Q: What surface of the target does the binder cover?

A: The target is the propanediol utilization protein PduU from Enterobacteriaceae. The binder's two helices lie across a largely hydrophobic face of beta strands and reach the loops and helix at its rim. All structures and binding effects here are computed, not measured.

Q: The target sequence is: MKPCGDRWWRDNGKTTDNGSHDSGIRAGKQVTLAHLIANPGKDLFKKLGLQDAVSAIGILTITPSEASIIACDIATKSGAVEIGFLDRFTGAVVLTGDVSAVEYALKQVTRTLGEMMQFTTCSITRT

The starting minibinder, our first parent, is: SIEELKAAMEVFRKESLAKLKGGDEEAEKNGDKELKAIVKQAKKYFRMIMKIFAIALQQALEANQ

Computed backbone of the complex, before any changes:
């Protein structure tokens, strides 16, 4: 038995596409934030429950939220990063690792989603 | 680029609050125990993300000092 979500998205794509493609980006596939926190302060680790200091934290927010699963797969296959957590309901992914590894993972996620799956992407921001 | 980060964070905040509210309402209306648990966990992660955003913004402001 298929979830209601499969039927909903299939029917929606059939009934609405031909008239309004120009504005589909607002409801379409998008990486809405890609952010790198380089060398976070020790207080950040404590507030997040992280035991060890990490060199970087990466943050992705993705629409539709289900695509966050794909982003996690791309990120972990791209290098030595770990998933801090994945929230499939809101589409958020938190990555940890060294700065170069997290930066590369963020780039690979945005590139792959943009080029292979036609997501609208954003610049990677860093602090 | 602090402004870009803040704008993206605000978009995520607004969209997530709407999804969380809608998820709660749907779970209560339909008696959907699984969705209720999903929304509960998503609220926990949302609070963690907001803390991460706040700290990222604080670090950005301190680096500009």

Binder Ala56 to Leu: keep or toss?

A: Toss; predicted binding is far worse. Either side chain on the second helix meets target Ile37, but nearby binder Ile49 and Ile52 lose contacts with the strands. The extra bulk may disturb how the helix sits.

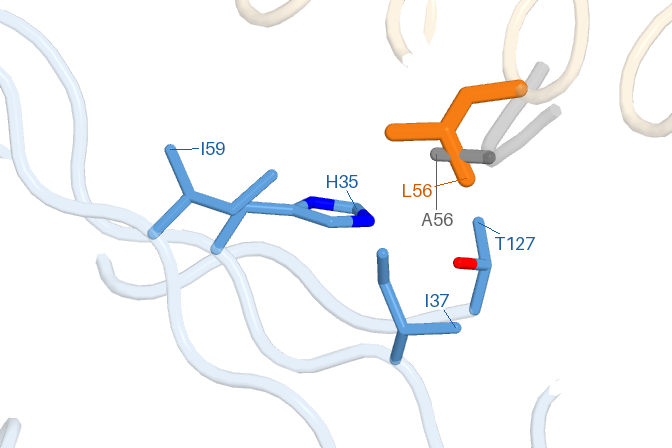
Ala56 to Leu, with the old side chain gray, the new one orange, and target His35, Ile37, Ile59 and Thr127 blue. Here and below, any dashes link polar atoms that lie close in one sampled model; the discussion ignores those that don't recur across predictions.

Q: Does changing binder Phe53 to Ile improve the fit?

A: No, predicted binding is about unchanged. The ring rests on target Leu33 and Ile59, which isoleucine only grazes. Other contacts come and go, and the ring seems dispensable in this parent, which stays in place.

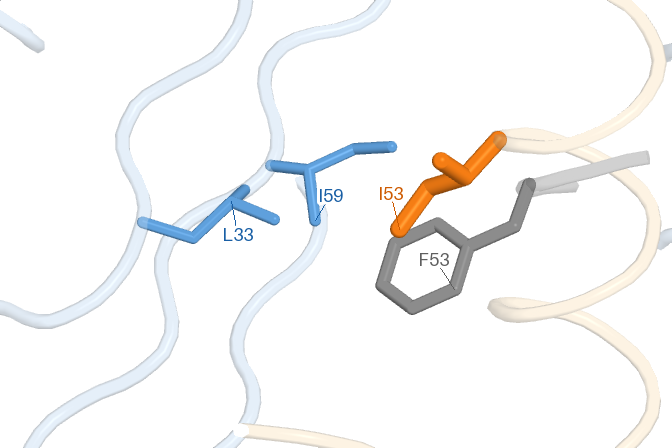
Phe53 to Ile, beside target Leu33 and Ile59.

Q: What happens to affinity with binder Ala42 to Gln?

A: Predicted affinity falls sharply. Alanine sits against target loop residue Phe89, while the mutant has no reliable placement. There may be too little room for glutamine.

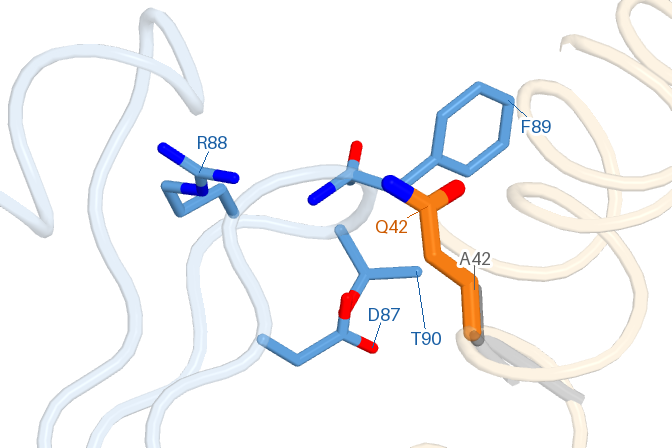
Ala42 to Gln, laid onto the parent's pose, near target Asp87 and Phe89.

Q: Is binder Ile52 to Ser one to keep?

A: No; modelled binding worsens. Isoleucine nestles among target Leu48, Ile59, Phe85 and Val94, whereas serine reaches only Leu44 and Leu48. A small polar group probably fills this greasy hollow poorly.

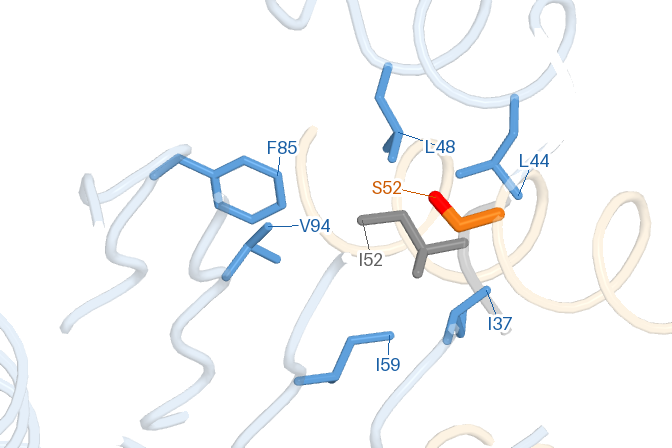
Ile52 to Ser, among target Leu44, Leu48, Ile59, Phe85 and Val94.

Q: Does binder Lys19 to Arg improve complementarity?

A: No, predicted binding is much worse. The lysine, on the first helix, only brushes target Ser65, Phe89 and Thr90, yet the mutant cannot be placed with confidence. Such light contacts do not explain the loss.

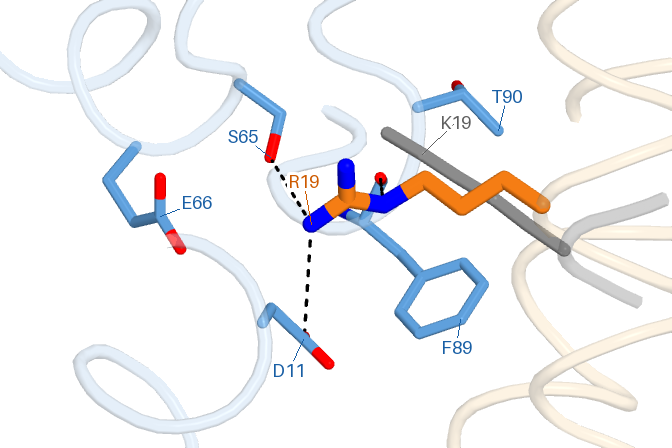
Lys19 to Arg, near target Ser65, Phe89 and Thr90.

Q: How does affinity respond to binder Ala42 to Asn?

A: It drops steeply in the prediction. As with glutamine, no dependable pose replaces alanine's fit against target Phe89, again suggesting a tight space.

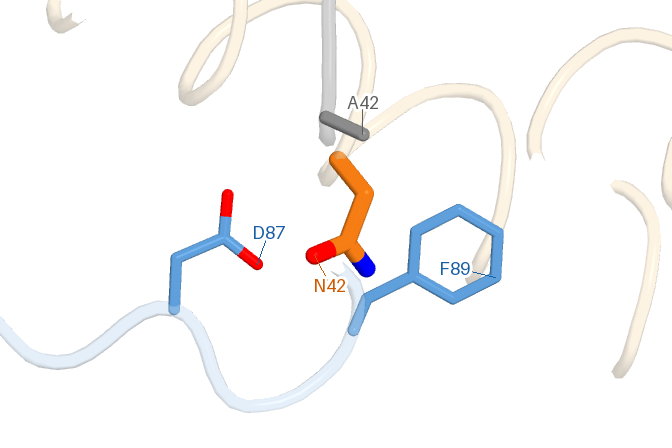
Ala42 to Asn, beside target Asp87 and Phe89.

Q: Binder Tyr45 to His: keep or toss?

A: Keep; predicted binding improves, and this becomes the parent. Histidine retains tyrosine's packing against target Phe85 and Asp87 and adds a hydrogen bond to Asp87, so the smaller ring may position its donor better. The binder's N-terminal end also gains contacts with target residues 125 to 127, though binder Ala8 and Phe12 lose some packing.

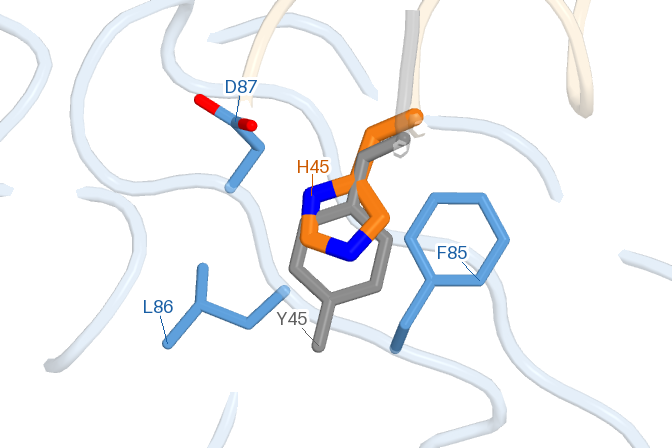
Tyr45 to His, with target Phe85, Leu86 and Asp87.

Q: Do binder Leu5 to Tyr, Glu26 to Leu, Ile49 to Phe and Phe53 to Ser together improve the fit?

A: No, computed binding worsens. The new rings reach more of the target's strands, but Ser53 loses target His35 and scarcely meets Ile59. Binder position 26 has no steady partner either way. The binder shifts and its Ser1 loses a backbone hydrogen bond to target Arg126. No single change can be blamed.

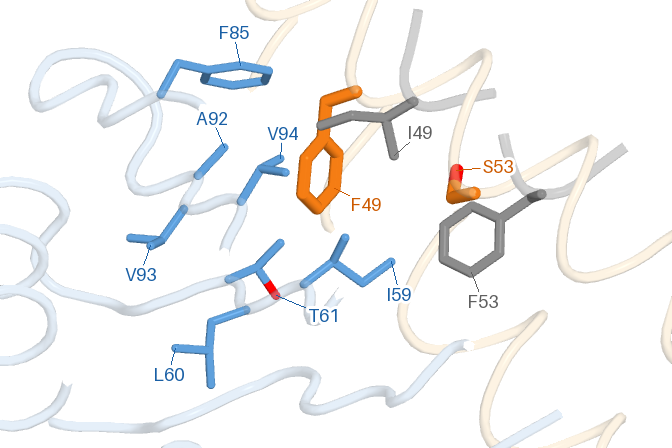
Ile49 to Phe and Phe53 to Ser, near target Ile59, Phe85 and Val94.

Q: What does binder Phe12 to Tyr do to affinity?

A: Predicted affinity falls. Both rings lie against target Thr61, but binder Lys19 loses the hydrogen bonds it makes in this parent to target Thr63 and Thr90. The added hydroxyl may nudge the first helix.

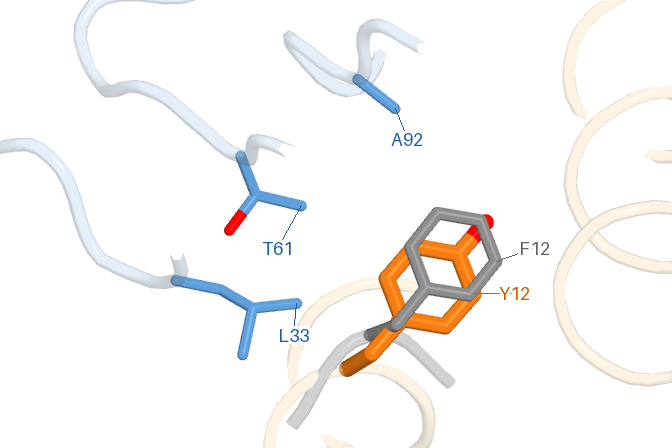
Phe12 to Tyr, with target Leu33, Thr61 and Ala92.

Q: Keep or toss binder Glu34 to Gly?

A: Toss; binding is expected to weaken. Neither residue has a steady target contact, yet the binder's N-terminal end loses contacts with the target's tail. Glycine might loosen the second helix, but local contacts offer no explanation.

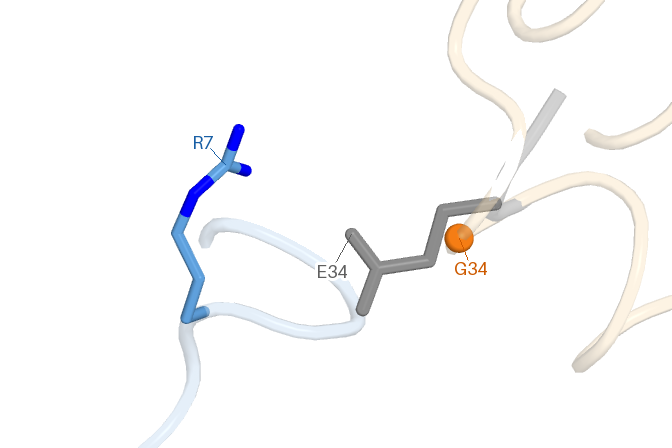
Glu34 to Gly, with target Arg7.

Q: Does binder Val11 to His make a better match?

A: Yes, predicted binding improves, giving a new parent. Valine hardly reaches target Thr32 and Leu33. Histidine lies against both and hydrogen-bonds to the Thr32 backbone, so its reach and polar ring probably both help.

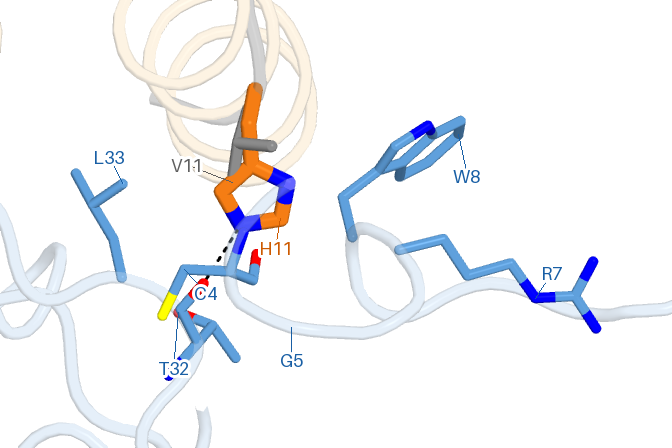
Val11 to His, beside target Thr32 and Leu33.

Q: What happens to affinity with binder Ala56 to Thr?

A: Modelled affinity falls. Threonine trades target Ile37 for His35 and Thr127, the binder shifts, and its hydrogen bonds to target Arg126 disappear. Taken with leucine, this suggests the position needs a small residue.

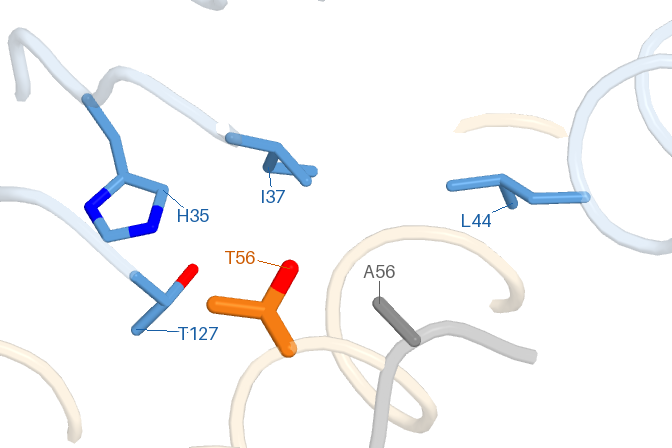
Ala56 to Thr, near target His35, Ile37 and Thr127.

Q: Binder Leu5 to Asn, Ser16 to Ile, Ala42 to Ser and Ile49 to Val: keep or toss?

A: Keep; predicted binding improves, and all four enter the parent. Asn5 gives up target His35 but hydrogen-bonds to Thr127. Ile16 reaches target Thr90, where serine had no steady contact. Ser42 exchanges packing on target Phe89 for a hydrogen bond to Asp87, and Val49 holds target Ile59 and Phe85 while losing Val94. Their contributions cannot be separated.

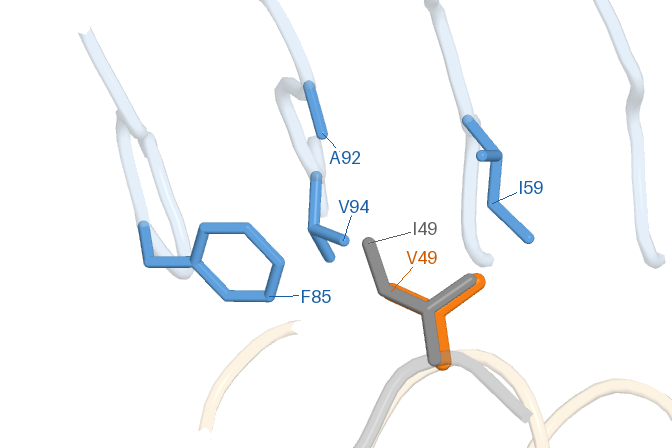
Ile49 to Val, among target Ile59, Phe85, Ala92 and Val94.

Q: Does binder Glu4 to Arg improve complementarity?

A: No, computed binding worsens. Arginine keeps the hydrogen bond to the target's Arg126 backbone but leaves Thr125, and binder Ser1 loses its backbone bond. A positive charge may be unwelcome beside the target's arginine.

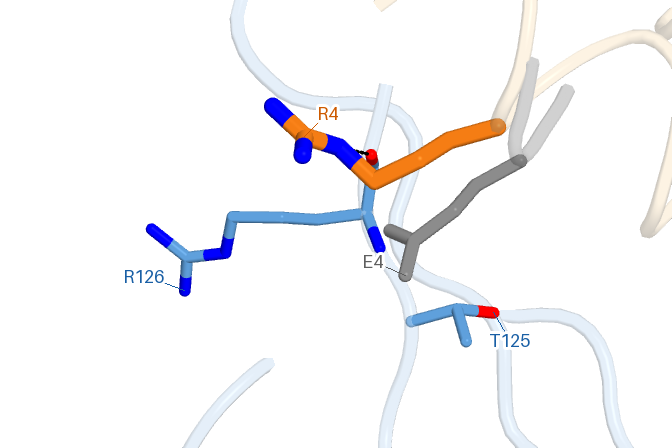
Glu4 to Arg, beside target Thr125 and Arg126.

Q: Where does affinity go with binder Glu4 to Gln, Leu35 to Met, Ile52 to Val and Phe53 to Asp?

A: Far down, by prediction, and the mutant has no trustworthy pose. In the parent these positions touch the target's tail, Phe89, Leu48 and Ile59, respectively. Burying aspartate's charge could be costly, though that change is not isolated.

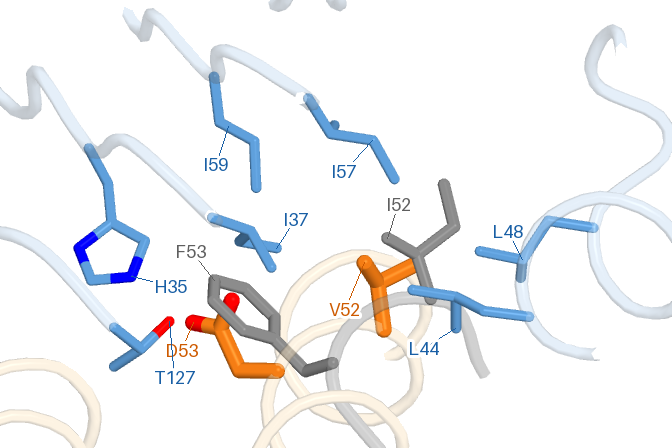
Ile52 to Val and Phe53 to Asp, near target His35, Leu48, Ile57 and Ile59.

Q: Binder Ile55 to Val: keep or toss?

A: Either; predicted binding is about the same, so the parent stays. Valine retains target Leu44 and loses Lys47, a contact that apparently matters little.

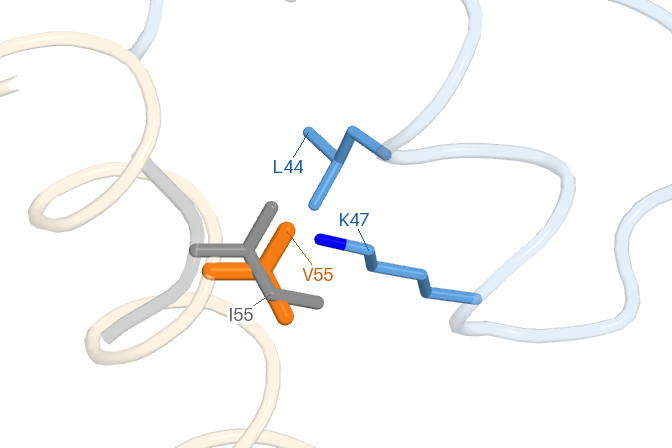
Ile55 to Val, beside target Leu44 and Lys47.

Q: Do binder Glu15 to Trp, Leu20 to Asp, Leu35 to Arg and Ser42 to Asn improve the fit?

A: No, modelled binding is far worse. Trp15 rests on target Thr61 but forfeits glutamate's hydrogen bonds to it and Thr32. Asp20 and Arg35 lose the leucines' contacts with the target's Phe89 loop, and Asn42 touches target Thr90 instead of bonding to Asp87. Binder Lys19 also loses its bonds. These losses plausibly add up.

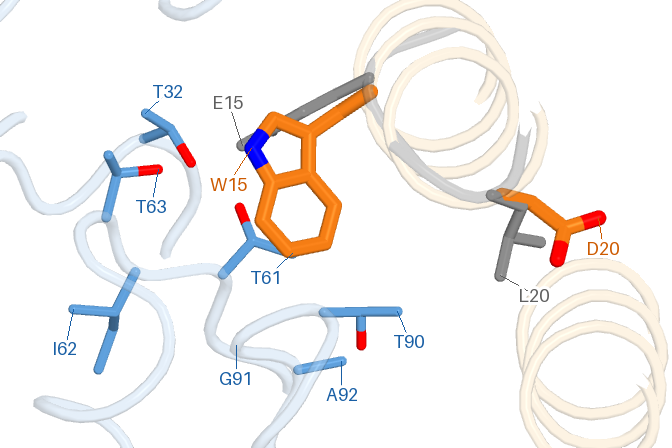
Glu15 to Trp and Leu20 to Asp, near target Thr32, Thr61 and Thr90.

Q: What happens to affinity with binder Ala8 to Ile, His45 to Leu, Val49 to Phe and Gln59 to Leu?

A: Predicted affinity plunges, leaving no convincing pose. Leucine side chains cannot replace the hydrogen bonds from binder His45 and Gln59 to target Asp87 and Gly41. The larger residues at binder positions 8 and 49 might also crowd target His35 and Ile59, but the cause remains uncertain.

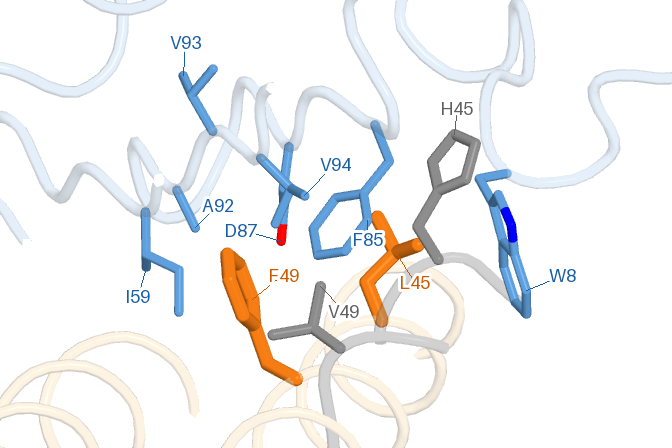
Val49 to Phe and His45 to Leu, near target Ile59, Phe85 and Asp87.

Q: Keep or toss binder Glu4 to Met, Glu15 to Ala, Lys19 to Arg and Leu20 to Ala?

A: Toss; predicted binding is much weaker. Met4, Ala15 and Ala20 have no steady partners, so both glutamates' hydrogen bonds are gone. The binder shifts, with Arg19 bonding to target Ser65 and the Phe89 backbone instead of Thr63 and Thr90. The new bonds apparently do not compensate.

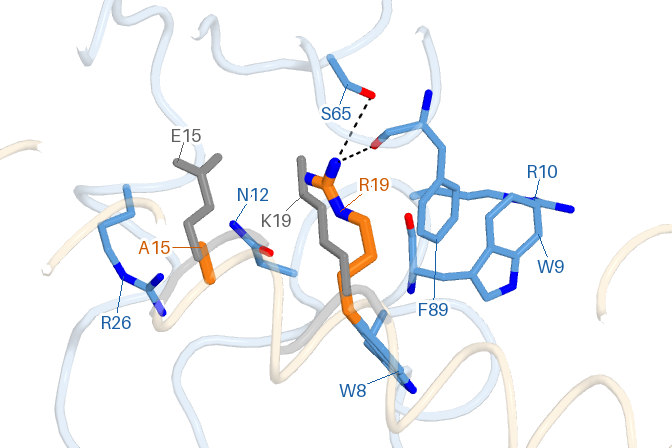
Lys19 to Arg and Glu15 to Ala, with the parent laid onto the new pose, near target Ser65 and Phe89.

Q: Which design comes out best?

A: The one carrying Asn5, His11, Ile16, Ser42, His45 and Val49. It is predicted to bind far better than the start, with a confidently modelled interface.

Its sequence is: SIEENKAAMEHFRKEILAKLKGGDEEAEKNGDKELKAIVKQSKKHFRMVMKIFAIALQQALEANQ

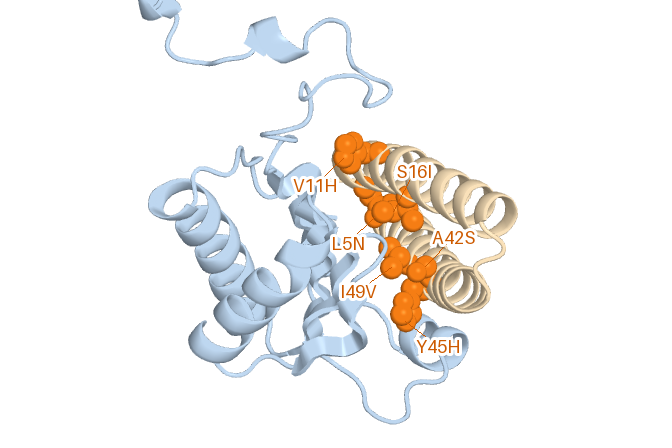
The final complex, with the target pale blue, the binder pale orange and side chains that differ from the start as orange spheres.

Q: What does this target want from a binder?

A: The predictions favor a hydrophobic center ringed by hydrogen bonds. Binder Phe12, Val49, Ile52 and Phe53 cover the strands, while Leu35, Ile38 and Val39 gather around target Phe89. Modest hydrophobic swaps appear tolerated at binder positions 53 and 55.

Around that center, they favor binder Ser42 and His45 as compact donors to target Asp87, and binder His11, Glu15 and Lys19 as polar partners for target Thr32, Thr61, Thr63 and Thr90. Binder Ser1, Glu4 and Asn5 hold the target's tail.

In the binder, they favor keeping position 42 small and 56 as alanine, and avoiding serine at 52, tyrosine at 12, glycine at 34 and arginine at 4 or 19.